The target is a sigma-70 factor of DNA-directed RNA polymerase from Cellvibrionaceae, or possibly one domain of it. Its binding site is a mostly helical surface where hydrophobic patches lie among charged side chains.

Target sequence: MDNTVVDSLIRAAQEGDATAFNDLLVAHYDRIYACAFRFCGEVATAEDITQQVCIKLADSLEQFRFDSAFTTWLYRVVVNCAIDWQRKHDKHRLNSSDCHLGEGHAEEPSLIGGESHGEAVVTLMQLLTLMDSMGSGFKETVLLVFGEGFTHFEAAQILEVKETTVSWRIHEVRKRVKAMGVLSV

The starting design is a 65-residue minibinder that meets this surface mainly through its first two helices: MPNIKGLSKEERKEVYRERIENIREVWRERRREPDSFERRIEKDSQRIVYKILGVSPAELEALKQ

Predicted structure:
């Protein structure tokens, strides 16, 4: 869908055309879901995050001002919904009184993908878990730049950080992965 | 009436809720097609992994053997 068609749908949806809103969502639904899936690794969870994104868009599309690409603005919503889910998910795990057999544990990278997935999905989830261990913002940055193809400038706008921060995060991720020899070939 | 601009915020949410749910149901039906989503995600994940590692397309081909 080219930018002229997307802009027409956005303007119509902002003026209350529910069919235009529907068409806008249909055009982006697969991309939203795939991004959500990469954050969480679970099908049902990715569907829930995607529905939350759609609902948030219904609430906030009137705020889009055409001073950035729609996809830049859209992915700010996507990332915020996914981070909110992850924060709540981590809080619930801590509060569940999970009976830890074993302390085995912190030195094992645990639980990338609790479901049956192909080899590349499993590998990606392991790398994203590593990025979570590096600090906040690393996973999001990698998914926006390498997953969605945003420039460092665009990712910086989405994440509300400086462009140099995005560039630094990408450099640190590659340095850490190289030092660990994830694909020592 | 083709638009909902005269409705309250809550009324607009309700109109859109049904449309959002219908989009999910259509998407779920497409997803039941054999393995198309899983194959797409696998292919994209492989691409992302190689970008993280900084591997060129030529190096990717050499690594696959």
């Amino acid at each position: 869908m080219d930018n002229t068609v997307v802009d027409s749908l956005i303007r119509a949806a902002q003026e209350g055309d529910a069919t235009a809103f529907n068409d806008l969502l249909v055009a982006h639904y697969d991309r939203i879901y795939a991004c959500a899936f990469r954050f969480c690794g679970e099908v049902a969870t990715a569907e829930d995050i995607t529905q939350q994104v759609c609902i948030k868009l219904a609430d906030s599309l009137e705020q889009f001002r055409f001073d950035s690409a729609f996809t830049t603005w859209l992915y700010r919503v996507v990332v915020n919904c996914a981070i909110d889910w992850q924060r709540k998910h981590d809080k619930h795990r801590l509060n569940s009184s999970d009976c830890h057999l074993g302390e085995g544990h912190a030195e094992e990278p645990s639980l990338i993908g609790g479901e049956s997935h192909g080899e590349a999905v499993v590998t990606l989830m392991q790398l994203l878990t590593l990025m979570d261990s590096m600090g906040s913002g690393f996973k999001e940055t990698v998914l926006l730049v390498f997953g969605e193809g945003f420039t460092h400038f665009e990712a910086a706008q989405i994440l509300e950080v400086k462009e140099t921060t995005v560039s630094w995060r990408i450099h640190e991720v590659r340095k850490r992965v190289k030092a660990m020899g994830v694909l020592s070939v | 009436m083709p638009n909902i601009k005269g409705l309250s915020k809550e009324e607009r949410k309700e109109v859109y809720r049904e449309r959002i749910e219908n989009i999910r149901e259509v998407w779920r039906e497409r997803r039941r097609e054999p393995d198309s989503f899983e194959r797409r995600i696998e292919k994209d994940s492989q691409r992302i992994v190689y970008k993280i590692l900084g591997v060129s397309p030529a190096e990717l081909e050499a690594l696959k053997q």

All structures and outcomes here are computed, so they are likely but unverified predictions. Mutations are always in the binder, and each variant is built on and compared with the best design so far, called the template.

## Variant 1

Does the variant with p.Met1Pro, p.Ile20Val and p.Ser45Asn bind more tightly than the starting design? Yes, it is predicted to.

In helix 2, Asn45 gives up serine's contacts with target Ala120 and Val121, keeps Leu124, and hydrogen-bonds to target Arg38. In helix 1, Val20 covers target Phe21, Cys54 and Ile55 as isoleucine did, while position 1 stays unengaged. The new hydrogen bond may help, but no mutation is tested alone. All three enter the template.

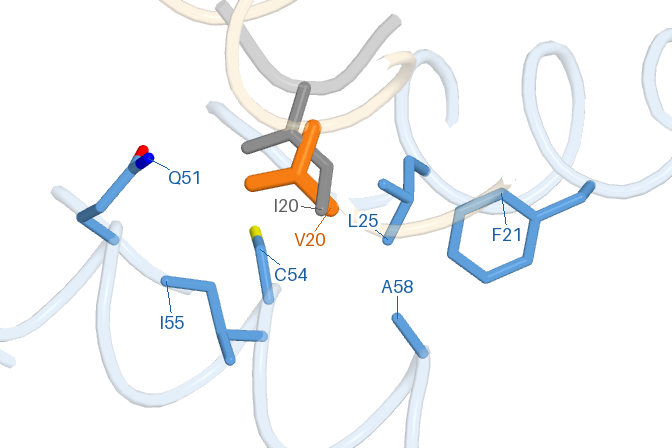
The p.Ile20Val mutation, with the old side chain gray, the new one orange, and target residues including Phe21, Cys54 and Ile55 blue. Dashes in these pictures mark polar contacts in a single prediction; the text counts only contacts that most of the models share.

## Variant 2

Is the variant with p.Lys9Gln, p.Ile23Thr and p.Leu63Lys a weaker or stronger partner? Apparently neither, in the model.

In helix 1, Gln9 loses lysine's salt bridge to target Glu62. Thr23 lets go of target Val26, but its hydroxyl bonds to target Asn22, perhaps compensating. Position 63, in helix 3, had little contact to lose. The template stays.

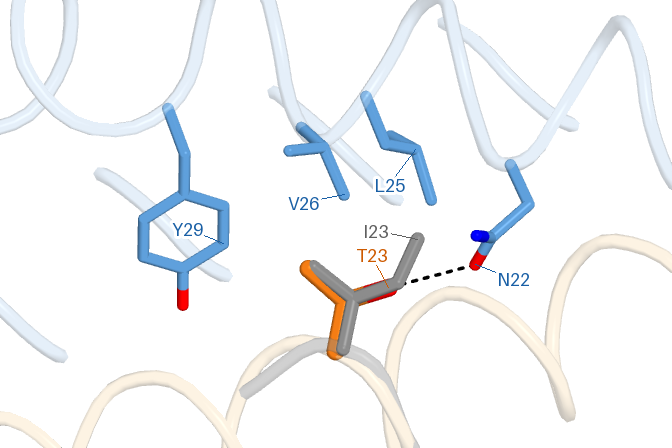
The p.Ile23Thr mutation beside target Asn22, Leu25, Val26 and Tyr29.

## Variant 3

Do p.Lys13Arg, p.Ile23Val and p.Trp27Phe tend to improve or spoil binding? The prediction suggests neither.

All lie in helix 1. Arg13 adds a salt bridge to target Glu62, and Val23 retains target Leu25, Val26 and Tyr29. Phe27, lacking tryptophan's ring NH and breadth, loses the hydrogen bond to target Asp30 and contact with target Tyr33 and Glu47. Gains and losses may cancel, and nothing is carried forward.

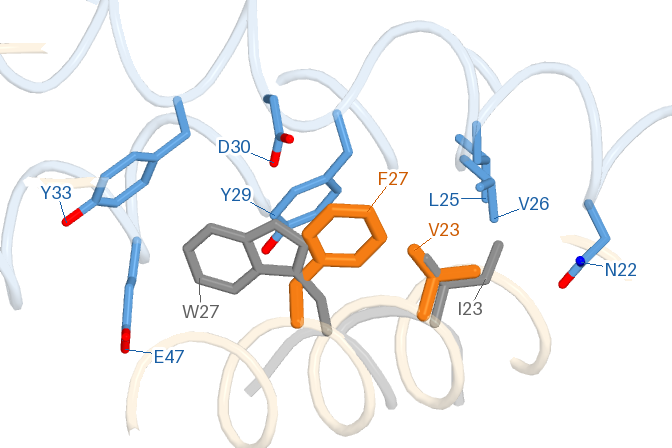
The p.Ile23Val and p.Trp27Phe mutations with target Leu25, Tyr29, Asp30 and Tyr33.

## Variant 4

Does binding survive p.Glu21Arg, p.Trp27Phe and p.Val49Ala intact? Yes, it is expected to hold steady.

Arg21, in helix 1, forfeits a hydrogen bond to target Gln51, and the short Ala49, in helix 2, no longer reaches target Leu127. Phe27 rests against target Val26, Tyr29 and Asp30, suggesting that a smaller ring suffices. The template is unchanged.

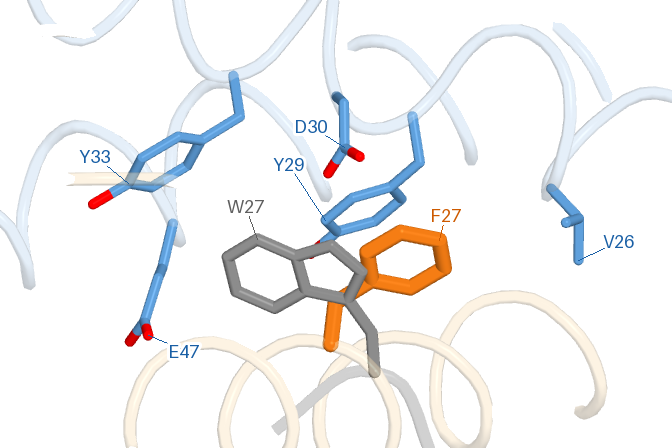
The p.Trp27Phe mutation among target Val26, Tyr29, Asp30, Tyr33 and Glu47.

## Variant 5

What do p.Lys5Asn, p.Asn45Asp and p.Arg47Glu do to affinity? They leave the computed affinity about the same.

Asp45 forms a salt bridge with target Arg38, but binder Asp44 loses its own, so one acid seems simply to replace another. Glu47 drops arginine's glancing contact with target Phe146 and Gly147, while loop residue Asn5 bonds to the backbone of target Gly16. None is kept.

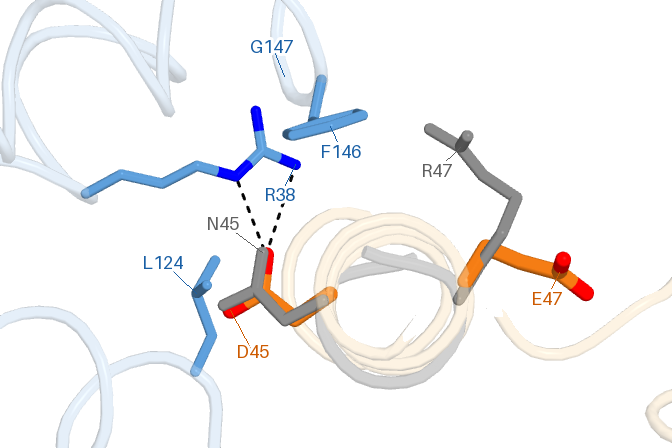
The p.Asn45Asp and p.Arg47Glu mutations with target Arg38, Leu124, Phe146 and Gly147.

## Variant 6

With p.Arg24Asp, p.Arg28Met and p.Leu63Ile, does the binder hold more tightly or more loosely? More loosely, the model predicts.

In helix 1, Met28 touches target Glu47 but cannot replace arginine's salt bridge. Asp24 gains hydrogen bonds to target Tyr29 and Gln51, yet binder Trp27 slips off target Tyr33 and Glu47. Ile63 remains peripheral. Removing positive charge near an acidic patch is a plausible cause. The template stands.

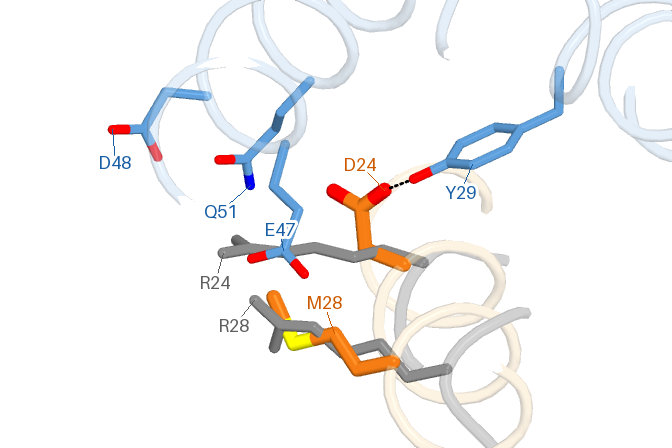
The p.Arg24Asp and p.Arg28Met mutations near target Tyr29, Glu47, Asp48 and Gln51.

## Variant 7

Does the variant with p.Arg19Gln, p.Ile23Leu and p.Leu63Phe bind more tightly than the template? No, about as tightly, by prediction.

Gln19, in helix 1, keeps target Ala18 and Phe21 and adds a hydrogen bond to the former's backbone. Leu23 covers most of isoleucine's patch, as suits a similarly hydrophobic side chain, and Phe63 finds no lasting partner. These mutations are set aside.

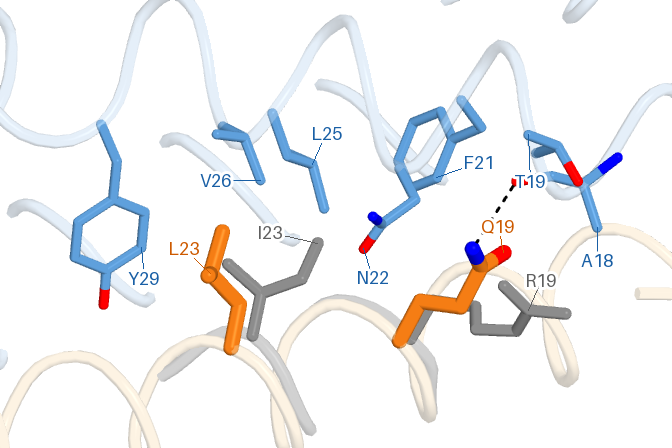
The p.Ile23Leu and p.Arg19Gln mutations beside target Ala18, Phe21, Leu25 and Tyr29.

## Variant 8

Is the variant with p.Lys9Pro, p.Trp27Phe and p.Asp35Gly a weaker or stronger partner? Neither, it appears from the model.

Pro9 loses the salt bridge to target Glu62, and loop position 35 stays clear of the interface. Phe27 again leaves target Tyr33 and Glu47, but binder Arg31 now touches both, possibly filling in. The template remains.

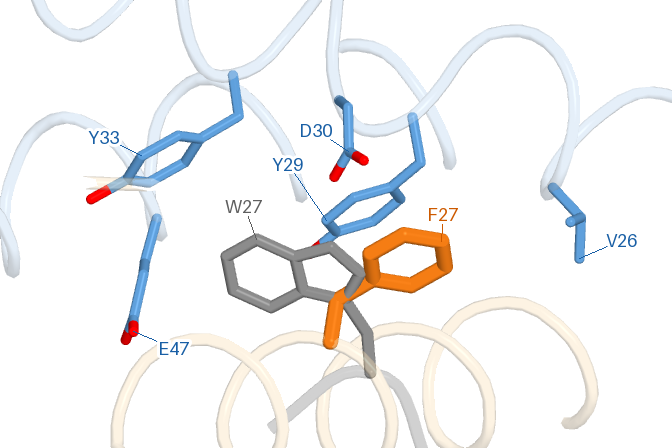
The p.Trp27Phe mutation with target Tyr29, Asp30, Tyr33 and Glu47.

## Variant 9

Do p.Asn3Lys, p.Leu53Glu and p.Leu63Asp tend to improve or spoil binding? They seem to do neither to predicted binding.

At the end of helix 2, Leu53 lies against target Val177, Val182 and Leu183, whereas Glu53 keeps only the last. Positions 3 and 63 make faint contact at most. Tolerance of a charge suggests that this hydrophobic edge contributes little. Nothing is adopted.

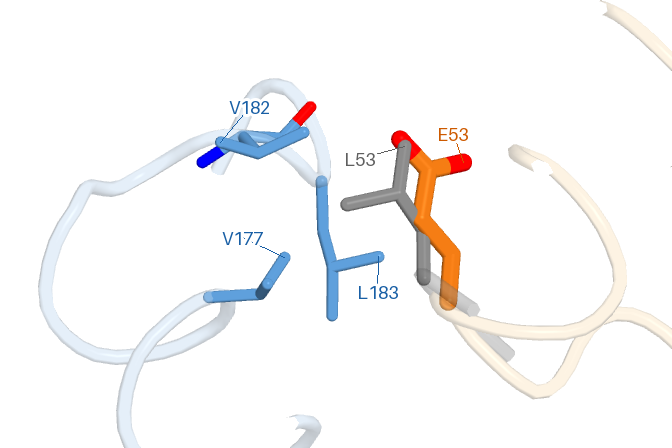
The p.Leu53Glu mutation near target Val177, Val182 and Leu183.

## Variant 10

Does binding survive p.Tyr16Thr, p.Leu53Trp and p.Val55Asp intact? No, it is predicted to weaken.

Tyr16, in helix 1, hydrogen-bonds to the backbone of target Ala13 and Asp17 and nestles among target Gly16, Ala18, Phe21 and Ala58. Threonine reaches only Ala58, and binder Lys13 and Arg17 lose hold of target Asp59. Loop residue Asp55 leaves target Leu183, while Trp53 gains contacts. Losing the ring at 16 is the likeliest cause, though it is not isolated. The template is retained.

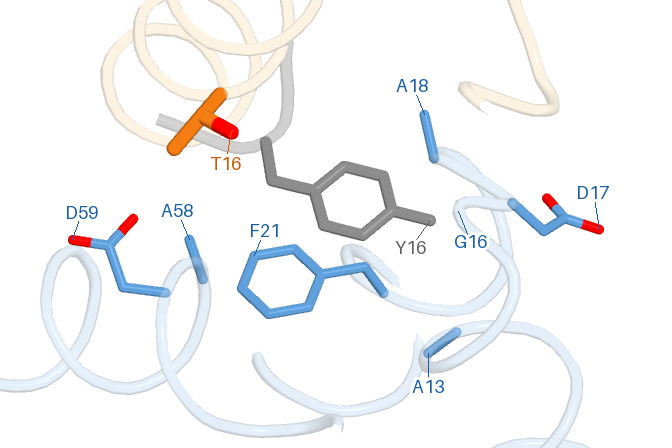
The p.Tyr16Thr mutation among target Ala13, Asp17, Phe21, Ala58 and Asp59.

## Variant 11

What do p.Ile23Tyr, p.Glu42Gly and p.Val49Ala do to affinity? They leave it essentially unchanged in the model.

Even bulky Tyr23 fits against target Leu25, Val26 and Tyr29, implying room to spare. Gly42, in helix 2, sacrifices only a light touch on target Phe37, and Ala49 again falls short of target Leu127. The template stays.

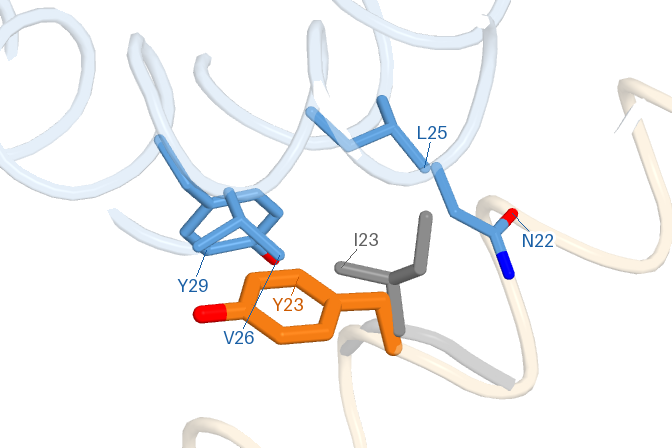
The p.Ile23Tyr mutation beside target Asn22, Leu25, Val26 and Tyr29.

## Variant 12

With p.Tyr16Phe, p.Val20Thr and p.Glu38His, does the binder hold more tightly or more loosely? Neither; it is expected to bind about as well.

Phe16 loses tyrosine's hydrogen bonds but preserves its packing, so the ring probably matters more than the hydroxyl. Thr20 trades target Ile55 for a hydrogen bond to target Gln51. In helix 2, His38 reproduces glutamate's hydrogen bond to target Tyr33 and its packing with target Tyr33, Phe37 and Val43. None joins the template.

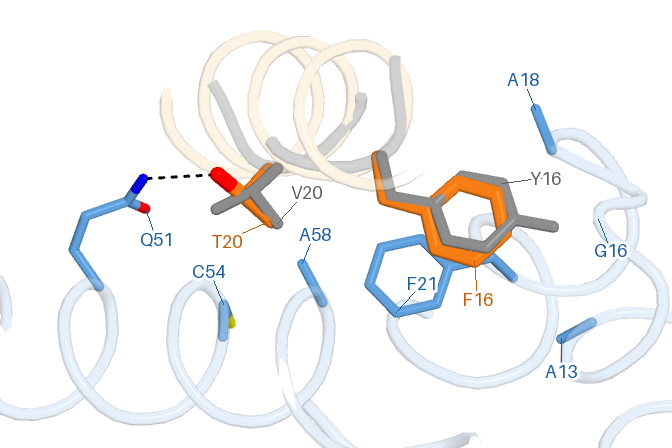
The p.Tyr16Phe and p.Val20Thr mutations with target Ala13, Phe21, Gln51 and Cys54.

## Variant 13

Does the variant with p.Asn3Asp, p.Ile23Val and p.Phe37Pro bind more tightly than the template? Yes, more tightly, according to the model.

Pro37 keeps target Tyr33 but leaves Asp30, Val23 leaves target Asn22, and Asp3 has no stable contact. Elsewhere, binder Arg19, Val20 and Arg30 gain interactions with target Ala18, Leu25 and Asp30, respectively. Those gains also occur in neutral variants, so contacts alone do not explain the result. Proline may suit the start of helix 2, but its share is unknown. All three mutations enter the template.

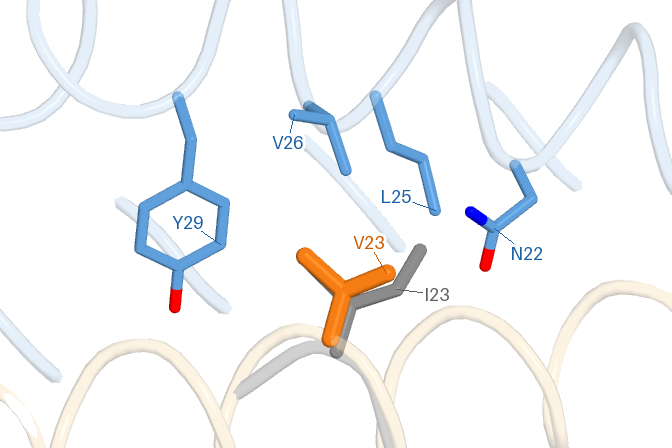
The p.Ile23Val mutation beside target Asn22, Leu25, Val26 and Tyr29.

## Variant 14

Is the variant with p.Lys9Arg, p.Glu38Ala and p.Leu53Tyr a weaker or stronger partner? Weaker, it appears from the prediction.

Ala38 loses all of glutamate's contacts with target Tyr33, Phe37 and Val43. Arg9 gains a salt bridge to target Glu62, and Tyr53 exchanges target Val182 for Val177. Since histidine preserves the contacts at 38 and is tolerated, alanine's short reach is a likelier cause than the lost charge. The template stands.

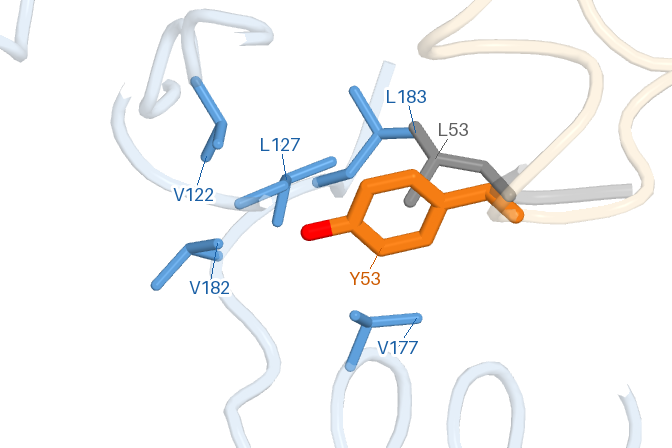
The p.Leu53Tyr mutation near target Val177, Val182 and Leu183.

## Variant 15

Do p.Gln46Ala, p.Tyr50Phe and p.Leu53Trp tend to improve or spoil binding? As modelled, they seem to do neither.

Along helix 2, position 46 stays out of contact, Phe50 picks up target Leu183, and Trp53 swaps target Val182 for Val177. Aromatic bulk at this edge apparently adds little, and the mutations are not kept.

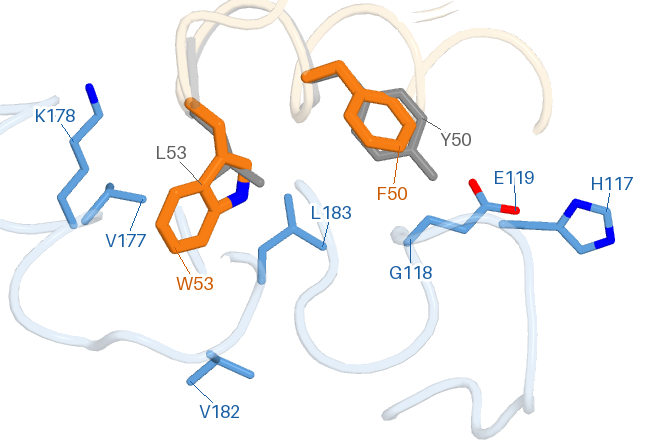
The p.Leu53Trp and p.Tyr50Phe mutations with target Val177, Lys178, Val182 and Leu183.

## What the target wants

The best design is variant 13, which is predicted to be far better than the start and has a confidently modelled interface. It carries p.Met1Pro, p.Asn3Asp, p.Ile20Val, p.Ile23Val, p.Phe37Pro and p.Ser45Asn.

Final sequence: PPDIKGLSKEERKEVYRERVENVREVWRERRREPDSPERRIEKDNQRIVYKILGVSPAELEALKQ

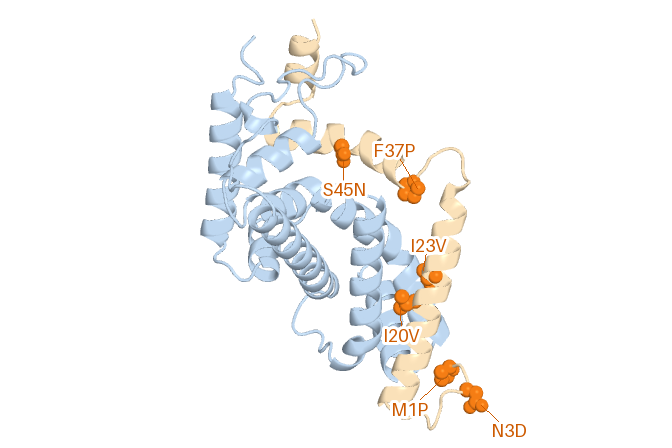
The final complex, with the target pale blue, the binder pale orange, and side chains that differ from the start as orange spheres.

On binder helix 1, the predictions favor an aromatic ring at 16, a compact side chain at 20 against target Phe21 and Cys54, and tryptophan or phenylalanine at 27 over target Tyr29. They also favor keeping the arginines at 24 and 28, near target Gln51 and Glu47.

On helix 2, they favor a side chain at 38 that can reach and hydrogen-bond to target Tyr33, and asparagine or aspartate at 45 to meet target Arg38. Pro37 belongs to a favored combination. Binder Ile41, Ile48 and Ile52 supply hydrophobic packing, though no variant tests them.

Binder positions 9, 23, 53 and 63 accept varied chemistry. The changes to avoid, each seen only alongside other mutations, are shrinking 16 or 38, removing the positive charges at 24 and 28, and possibly placing an acid at 55.